Target, a bacteriocin immunity protein from Lactobacillaceae (possibly one domain of it): MTFKKPDADWLHDSLSELLSNNIISDTEKSIFVSAKKALEKTKNDRSVVSLLKSQLTPLAINQKLTAVSVQFFNELSQRYIGPTGIGGRDVLFNI
Starting binder, a nanobody: DVQLQASGGGSVQAGGSLRLSCVASQNIDTLRSLGWYRQVPGSQRERVALIGFGLNIYAGSVEGRFTISRDNAKNSIYLQMNNLKPEDSAVYYCRAFKGQVYWGQGTQVTVSS

Backbone model:
């Protein structure tokens, strides 16, 4: 395992998978490319996730996320539960 | 290293049906974004159907006519292609993701009018 952390390994694989399929928007591609690069460079998955959530939340609210990105965001929120009131419950978005 | 073996291509008249099969060298439970792509000469490979992220995803041009499925016991994915059109003529490739993309060798589908 590249990161010795199951959620960090999941995150890296999921970003790589999303970027491999050409099924996401150009905006989503830009977000996920940057997140993957930051994860590989810094190895700091919690910091990368904090930025990901901040970038994806407005897109989710405005119904701009593709269906696969909604599924990814839901799983991300289940794995990376922040302090009380941050991150998620898996029922946050049904898009 | 993942190996994928596609089969089931052939020649068929427009309106006909074909079923493509792809057998994986590993348990397909360990594989992600299982799917079918197609390519005509001079063009990029295009997605036809994909099982990934809890979804079945189709190209708009095939939706309602093609059905992707999987059979874990046979280590296989399938593409049922109904109401085939000459525009569906291409080399069809199965594809999987496990840390990186793996492609099968193509199987030719030819639909005559």
């Amino acid at each position: 395992m590249t990161f010795k952390k199951p959620d960090a390994d999941w995150l890296h694989d999921s970003l790589s998978e999303l970027l491999s399929n050409n099924i996401i928007s150009d905006t989503e591609k830009s977000i996920f490319v940057s997140a993957k690069k930051a994860l590989e460079k810094t190895k700091n998955d919690r910091s990368v996730v904090s930025l990901l959530k901040s970038q994806l939340t407005p897109l989710a609210i405005n119904q701009k996320l593709t269906a696969v990105s909604v599924q990814f965001f839901n799983e991300l929120s289940q794995r990376y539960i922040g302090p009380t009131g941050i991150g998620g419950r898996d029922v946050l978005f049904n898009i | 290293d993942v190996q994928l073996q596609a089969s089931g291509g052939g020649s068929v008249q427009a309106g006909g049906s074909l079923r493509l099969s792809c057998v994986a060298s590993q348990n397909i439970d360990t594989l992600r974004s299982l799917g079918w792509y197609r390519q005509v000469p001079g063009s990029q490979r295009e997605r036809v159907a994909l099982i990934g992220f809890g979804l079945n995803i189709y190209a708009g041009s095939v939706e309602g006519r093609f059905t992707i499925s999987r059979d874990n016991a046979k280590n296989s994915i399938y593409l049922q292609m109904n109401n085939l059109k000459p525009e569906d003529s291409a080399v069809y490739y199965c594809r999987a993701f496990k840390g990186q993309v793996y492609w099968g060798q193509g199987t030719q589908v030819t639909v005559s009018s």

Proteins of this family protect bacteria against bacteriocins, the antimicrobial peptides that they or their neighbours release. Each change in binding was predicted, not measured, and the structures were likewise computed. Residues were numbered sequentially along each chain shown, not by an antibody scheme.

The site on the target combined helical residues (W10, D13, S14, S16, E17, L18, A67, V68, Q71 and F72) with a loop containing S20, N21 and I23. It therefore offered an apolar surface, centred on L18, V68 and F72, beside an acidic and polar edge formed by D13, E17, S20 and N21.

In the starting binder, F53 and L55 of CDR2 covered the apolar part: F53 lay against E17, L18, I23 and V68, and L55 against A67, V68 and Q71. L50, also in CDR2, touched N21 and I23. In CDR1, R32 rested on E17, while S33 hydrogen-bonded to E17 and N21. In CDR3, F97 covered S16, E17 and S20, and R95 hydrogen-bonded to S20 and N21. The framework residues Y37 and R47 reached N21 and I23, respectively. Each candidate below was built on the reference, meaning the best design so far, and replaced it only if its predicted binding was stronger.

The first candidate carried R32N + F97E, in CDR1 and CDR3. Once both substitutions were in the sequence, affinity was predicted to be much lower, and the reference was kept. In the reference, R32 rested on the target's E17 and F97 covered S16, E17 and S20. The model gave no reliable placement for N32 or E97. Glutamate at 97 would probably have set a negative charge near the target's own E17, although the pair was not tested separately.

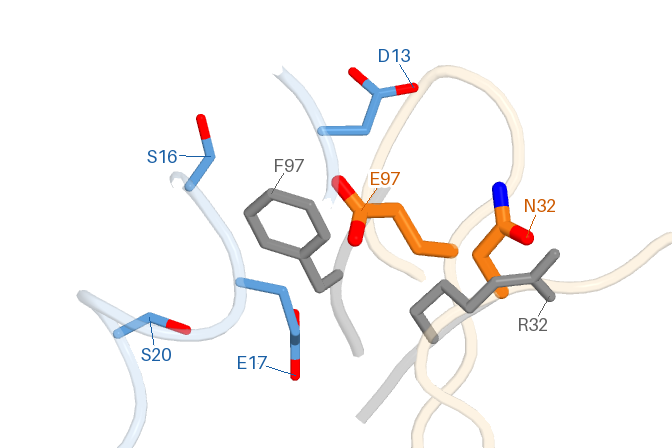
Close-up of R32N + F97E near target residues D13, S16, E17 and S20, with the old side chains in gray, the new ones in orange and the target in blue. These views use one predicted model apiece and draw its polar contacts as dashes; the discussion ignores those that don't recur across predictions.

The next candidate carried F53Y, in CDR2. Predicted affinity for the F53Y variant went down sharply, so the reference stood. Y53 kept its contacts with the target's E17, L18 and V68 and gained hydrogen bonds to E17 and N21, but it lost I23. Elsewhere, S33 lost its hydrogen bond to N21, while R32 gained contact with S14 and the backbone of G99 bonded to D13. The new polar contacts apparently did not repay the cost of placing a hydroxyl in a largely apolar area, though the contacts alone do not account for so large a drop.

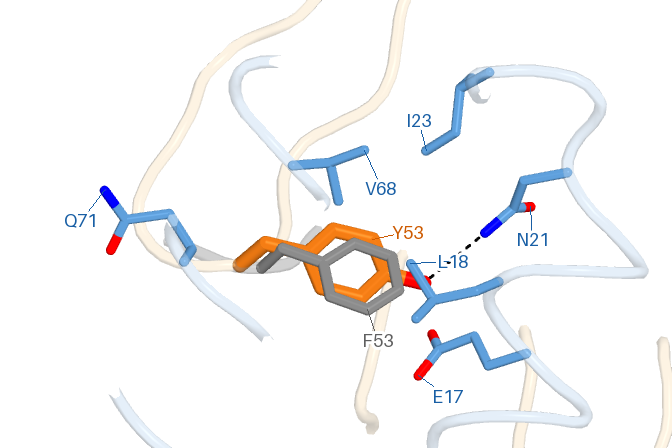
Close-up of F53Y with target residues E17, L18, N21, I23, V68 and Q71.

L50F + F53I, both in CDR2, came next. It seemed from the prediction that this variant would bind the target far less strongly than the reference, which was retained. L50 had touched N21 and I23, and F53 had covered E17, L18, I23 and V68; neither replacement could be placed with confidence. Isoleucine is smaller than phenylalanine and has no aromatic ring, so it may have covered less of the apolar surface. The larger F50 may also have contributed, and the result does not separate the two.

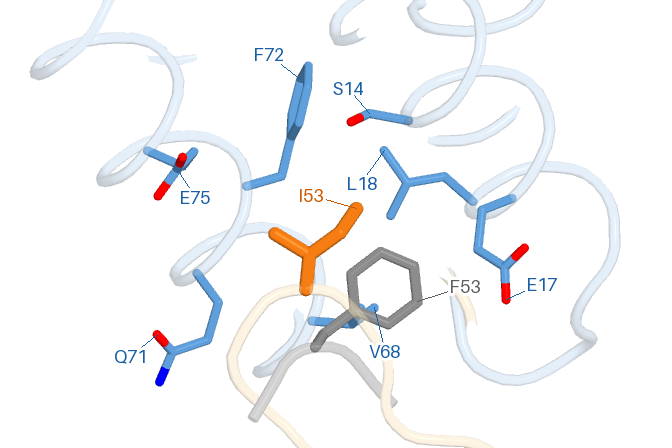
Close-up of F53I near target residues S14, E17, L18, V68, Q71, F72 and E75.

The following candidate combined F53L in CDR2 with R95L in CDR3. The likely effect of F53L + R95L was that binding would get much weaker, and the reference was unchanged. No dependable position was obtained for either leucine. R95 had hydrogen-bonded to S20, including its backbone, and to N21. Leucine cannot make such side-chain hydrogen bonds, which probably mattered, but the loss of the aromatic ring at 53 could equally have played a part.

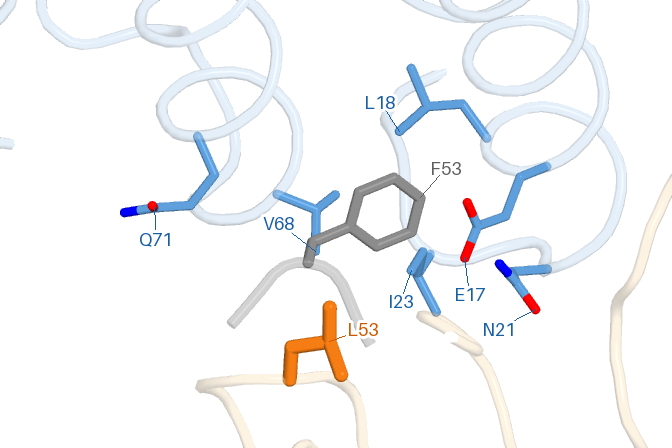
Close-up of F53L, laid onto the earlier design's pose, with target residues E17, L18, N21, I23, V68 and Q71.

F53Y + L55F, again in CDR2, was then modelled. On the binder, this pair was predicted to bring binding down against the reference, which stayed in place. The whole pose shifted. Y53 moved to N74, E75 and Q78, with a hydrogen bond to Q78, and F55 touched A67, V70, Q71 and I95, with its backbone bonded to Q71. I57 gained A67 and Q71, and R95 formed a salt bridge with E17, but S33 lost its hydrogen bonds to E17 and N21, and R47 lost I23. The two larger aromatic side chains may not have fitted the original arrangement together.

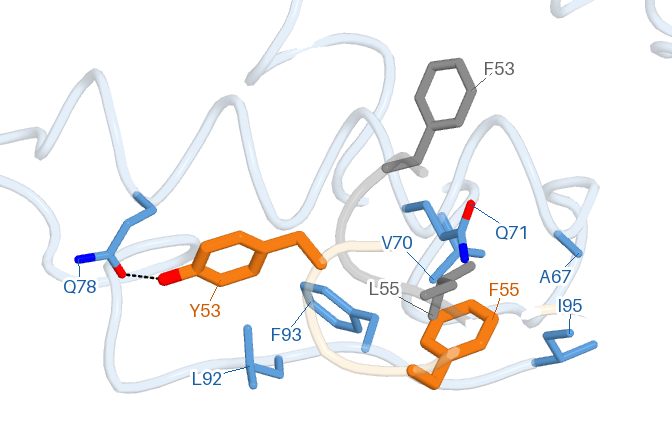
Close-up of F53Y + L55F, with the old binder laid onto the new pose, near target residues A67, V70, Q71, Q78, L92, F93 and I95.

L50K, in CDR2, was the next substitution. Once it was in the sequence, affinity was predicted to be much lower, and the reference was kept. L50 had rested on N21 and I23, whereas K50 could not be positioned with any certainty. A charged lysine is probably a poor partner for the apolar side chain of I23. As this was a single substitution, the predicted loss belongs to it.

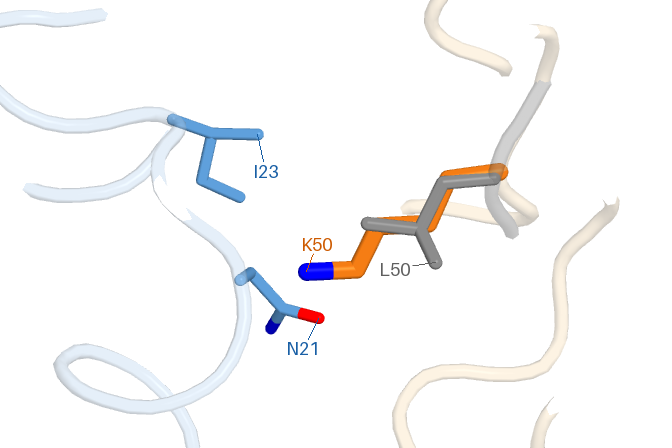
Close-up of L50K, laid onto the earlier design's pose, with target residues N21 and I23.

The next candidate joined L55I in CDR2 to F97P in CDR3. Predicted affinity for the L55I + F97P variant went down by a large margin, leaving the reference as it was. L55 had covered A67, V68 and Q71, and F97 had covered S16, E17 and S20. The model was unsure where either new residue would sit. Proline is much smaller than phenylalanine, so contact around E17 was probably reduced, but the share of L55I remains unknown.

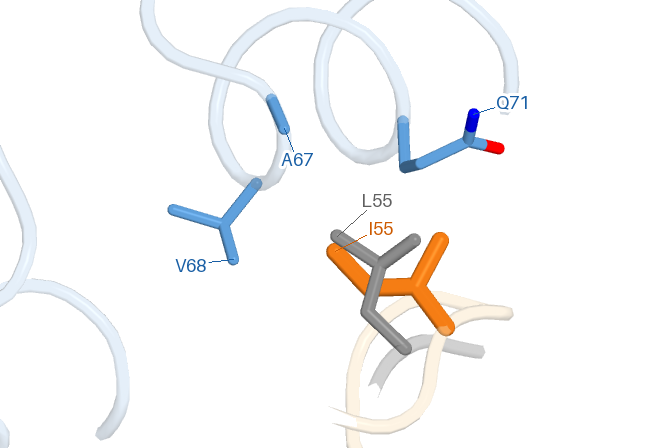
Close-up of L55I near target residues A67, V68 and Q71.

F97Y, in CDR3, was tested alone. It seemed from the prediction that the F97Y variant would bind the target less strongly than the reference, which was retained. Y97 still touched S16 and E17 but no longer S20. Around it, R32 lost its contact with E17, and both S33 and R95 lost hydrogen bonds to N21. The added hydroxyl formed no listed hydrogen bond of its own, which may be why its polarity brought no benefit.

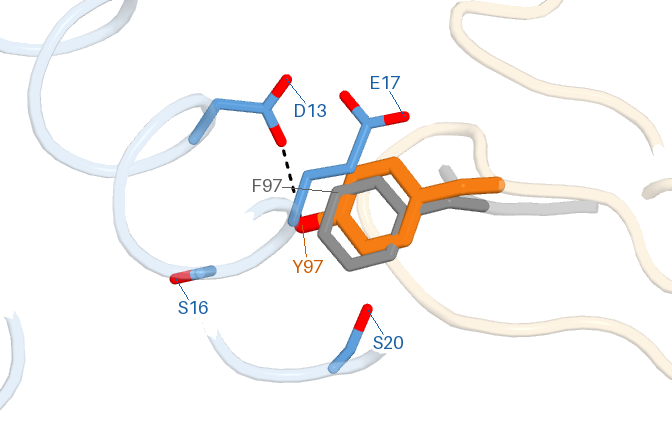
Close-up of F97Y with target residues D13, S16, E17 and S20.

The next pair was S33G in CDR1 and L55Y in CDR2. The likely effect of S33G + L55Y was that binding would get much weaker, so the reference stood. S33 had bonded to E17 through both backbone and side chain, and to N21; L55 had covered A67, V68 and Q71. Neither new residue had a placement worth trusting. Glycine has no side chain with which to replace serine's hydrogen bonds, a probable cost, but the larger, more polar Y55 was not tested separately.

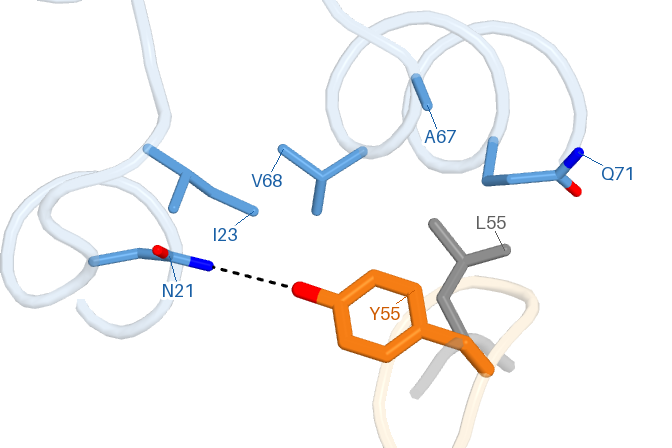
Close-up of L55Y near target residues N21, I23, A67, V68 and Q71.

F53E + R95K followed, in CDR2 and CDR3. On the binder, the pair was predicted to bring binding far down against the reference, which remained. The poses of E53 and K95 were both too uncertain to interpret. E53 would have put a negative charge where F53 had met L18, I23 and V68, and close to the acidic E17, which is likely to be unfavourable. Lysine kept the positive charge of R95, and its own effect cannot be read from this result.

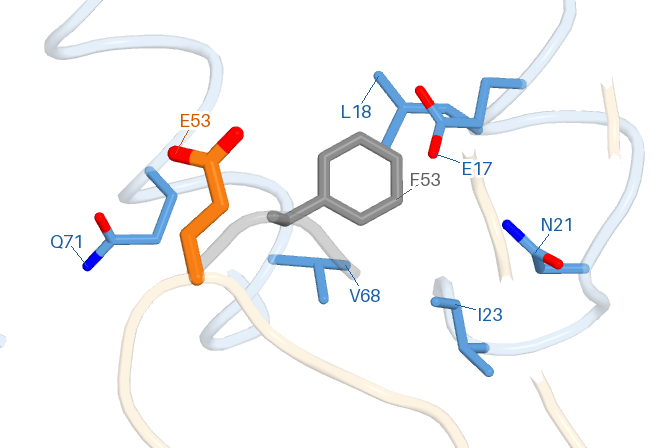
Close-up of F53E, laid onto the earlier design's pose, with target residues E17, L18, N21, I23, V68 and Q71.

F53W, in CDR2, was the next single substitution. Once it was in the sequence, affinity was predicted to be about unchanged, and the reference was not replaced. W53 spread over W10, S14, E17, L18, V68, Q71 and F72 and hydrogen-bonded to E17, but it gave up I23, and R95 lost its hydrogen bond to N21. The larger aromatic surface evidently suited this area in the model, yet the wider contact did not translate into a predicted gain.

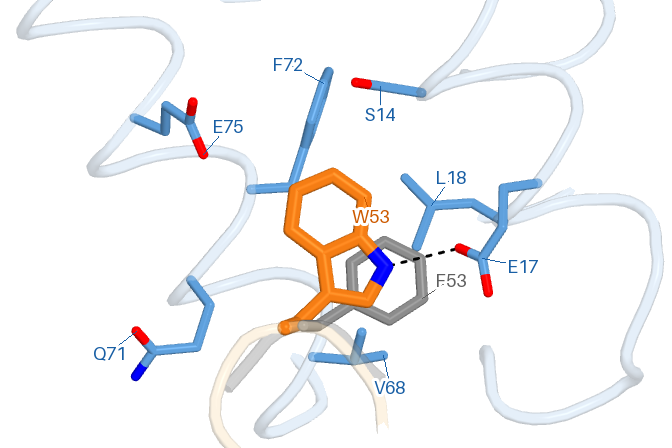
Close-up of F53W near target residues S14, E17, L18, V68, Q71, F72 and E75.

F53N, at the same CDR2 position, was tried next. Predicted affinity for the F53N variant went down strongly, and the reference was kept. F53 had covered E17, L18, I23 and V68, while N53 had no settled position in the model. Asparagine is small and polar, so it probably could not replace the apolar contact made by phenylalanine.

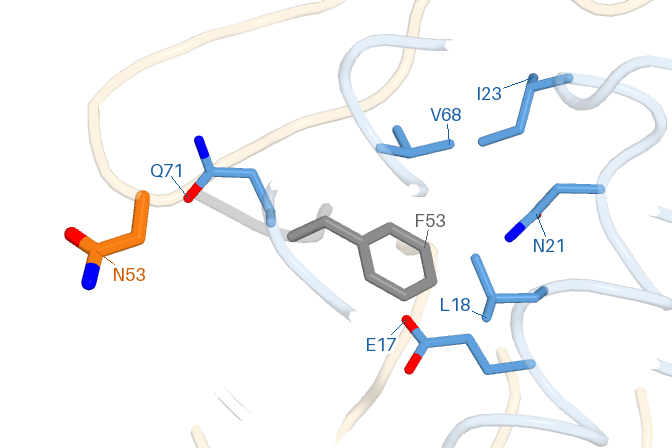
Close-up of F53N, laid onto the earlier design's pose, with target residues E17, L18, N21, I23, V68 and Q71.

The next candidate carried three substitutions: R32T in CDR1 with F97Y and G99N in CDR3. It seemed from the prediction that this variant would bind the target less strongly than the reference, which was retained. T32 still touched E17, Y97 again lost S20, and N99 lay only loosely near M1, T2, D9 and D13. Y37 gained a hydrogen bond to N21, F53 gained S14, and R95 formed a salt bridge with E17. Against this, S33 lost its hydrogen bonds to E17 and N21, and R95 lost its bond to the backbone of S20. The drop resembled that of F97Y alone, but the mixed contacts do not show how much each substitution contributed.

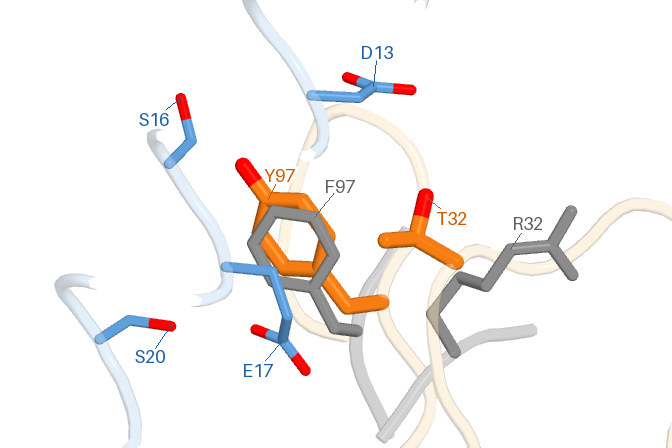
Close-up of R32T + F97Y near target residues D13, S16, E17 and S20.

R32K + L50M, in CDR1 and CDR2, came next. The likely effect of this pair was that binding would get stronger, and the variant became the new reference. K32 touched D13, S14 and E17 and hydrogen-bonded to S14, while M50 kept N21 but lost I23. F53 gained S14, and R95 formed a salt bridge with E17. S33 lost its hydrogen bonds to E17 and N21, and R95 lost its bond to N21. Lysine kept a positive charge beside the acidic D13 and E17, which may have helped, but the credit cannot be divided between the two substitutions.

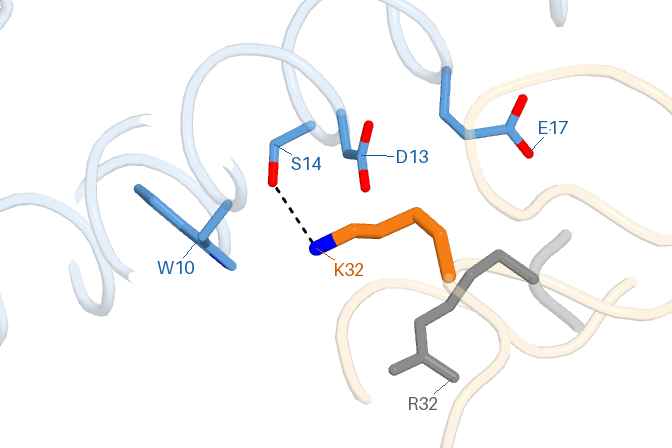
Close-up of R32K with target residues W10, D13, S14 and E17.

On that reference, T30S + K32I in CDR1 and F97R in CDR3 were combined. On the binder, the three were predicted to bring binding up against the reference, and they were carried forward. Residue 30 had no steady contact with the target before or after. I32 kept D13 and E17 but lost S14 and its hydrogen bond. R97 still touched S16 and E17 and added a salt bridge with E17 and a hydrogen bond to S20. M50 gained E17, I57 gained I23, R47 moved from I23 to N21, and R95 lost its bond to S20. The opposite charges of R97 and E17 offer a plausible reason, though no single substitution was isolated.

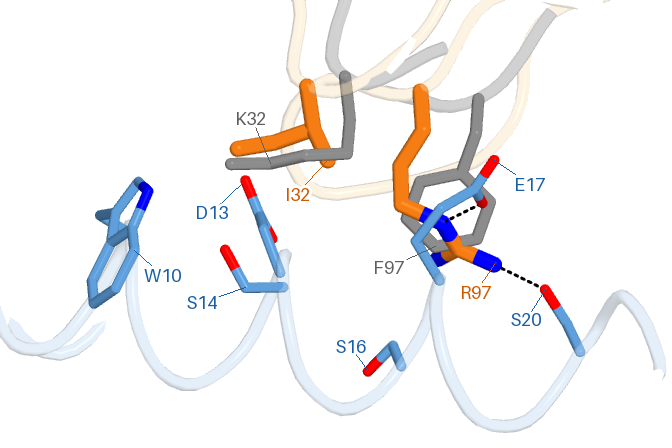
Close-up of K32I + F97R near target residues W10, D13, S14, S16, E17 and S20.

I32N + R95K, in CDR1 and CDR3, was modelled next. Once both were in the sequence, affinity was predicted to be much lower, and the reference stayed. I32 had touched D13 and E17, and R95 had formed a salt bridge with E17; the model could not settle either replacement. Lysine preserved the positive charge at 95, so loss of charge cannot be the explanation. The smaller, polar N32 may have made poorer contact than isoleucine, but the two effects remain entangled.

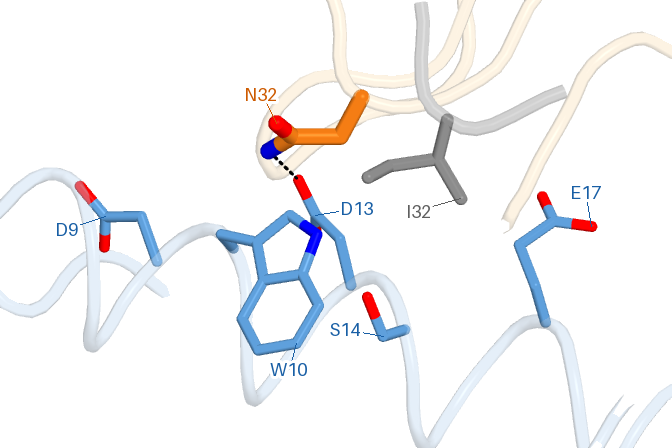
Close-up of I32N with target residues D9, W10, D13, S14 and E17.

G52L, in CDR2, was the next single substitution. Predicted affinity for the G52L variant went up, and it became the new reference. G52 had made no steady contact, whereas L52 rested on E17 and V68. I32 gained W10, Y37 gained contact with N21, and F53 gained Q71 while giving up E17. Leucine probably helped by adding apolar surface against V68 where glycine had offered no side chain.

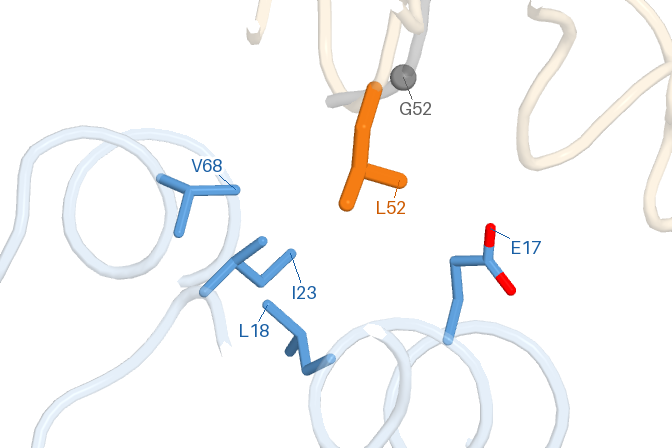
Close-up of G52L near target residues E17, L18, I23 and V68.

R97D, in CDR3, was then tried. It seemed from the prediction that the R97D variant would bind the target less strongly than the reference, which was kept. R97 had touched D13, S16 and E17 and formed a salt bridge with E17. D97 retained only E17, now facing a like charge, and I32 lost W10 while the backbone of G99 lost its hydrogen bond to D13. Repulsion between D97 and E17 is the likely cause.

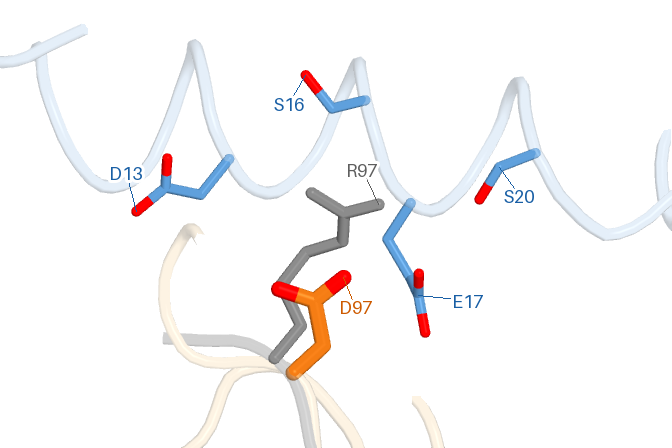
Close-up of R97D with target residues D13, S16, E17 and S20.

G99R, in CDR3, was also modelled on that reference. The likely effect of G99R was that binding would get neither stronger nor weaker, and the substitution was not carried forward. The backbone of G99 had hydrogen-bonded to D13; R99 instead formed salt bridges with D9 and D13. I32 lost W10, R47 lost N21, and R97 lost D13. The new charge pairs may have been offset by these losses.

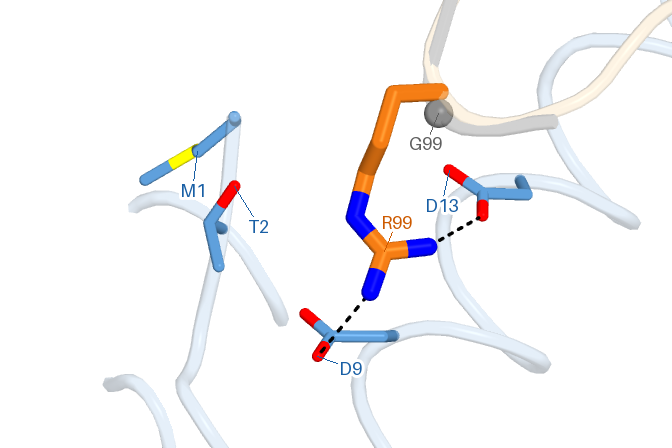
Close-up of G99R near target residues M1, T2, D9 and D13.

The best design overall was the G52L variant, which differed from the starting binder by T30S, R32I, L50M, G52L and F97R: DVQLQASGGGSVQAGGSLRLSCVASQNIDSLISLGWYRQVPGSQRERVAMILFGLNIYAGSVEGRFTISRDNAKNSIYLQMNNLKPEDSAVYYCRARKGQVYWGQGTQVTVSS

Its predicted binding was far stronger than that of the starting design, and its interface was modelled with confidence. F53, L55, L52 and I57 covered the apolar surface around L18, I23, A67, V68 and F72. I32 touched W10, D13 and E17, and M50 touched E17. R95 and R97 both formed salt bridges with E17, S33 hydrogen-bonded to E17, and Y37 and R47 held N21.

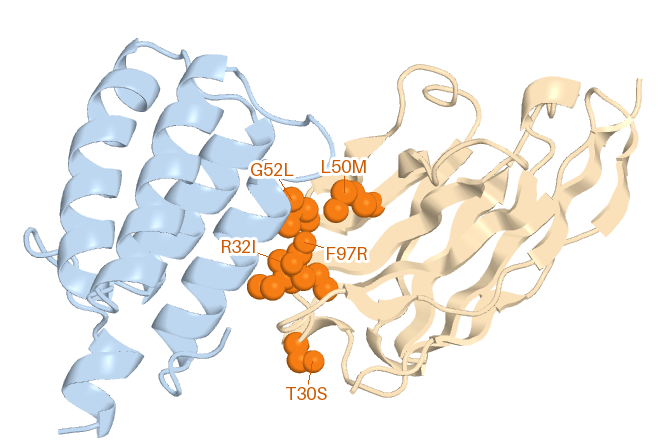
The whole complex, with the target in pale blue, the binder in pale orange and the side chains that differ from the start as orange spheres.

For this target, the predictions favored a binder with an apolar CDR2 and a positively charged CDR3. Position 53 carried much of the interface and called for a large, apolar aromatic: phenylalanine and tryptophan were predicted to be about equal, while tyrosine and asparagine each cost a great deal alone. Isoleucine, leucine and glutamate also failed there, but only alongside other substitutions. Leucine at 52 was a clear predicted gain in its own right.

At position 50 an uncharged, apolar side chain was favored; lysine was strongly disfavored, and methionine appeared in a better design only together with R32K. Leucine at 55 is best kept, since isoleucine, tyrosine and phenylalanine all accompanied losses, though none was tested alone.

Near E17, position 97 favored arginine over aspartate, and in the starting design phenylalanine over tyrosine. An acidic side chain is therefore best avoided there. Arginine at 95 is worth keeping: lysine and leucine appeared only in much weaker combinations, so the evidence is suggestive, not settled. The same caution applies to S33, whose replacement by glycine was tested only with L55Y.

Position 32 accepted lysine and then isoleucine in improving combinations, whereas asparagine appeared twice in much weaker ones. At 99, arginine offered no predicted advantage over glycine, despite its salt bridges. Added contacts, then, were not a reliable guide by themselves: what the predictions favored was apolar cover over V68 and its neighbours, together with positive charge facing E17.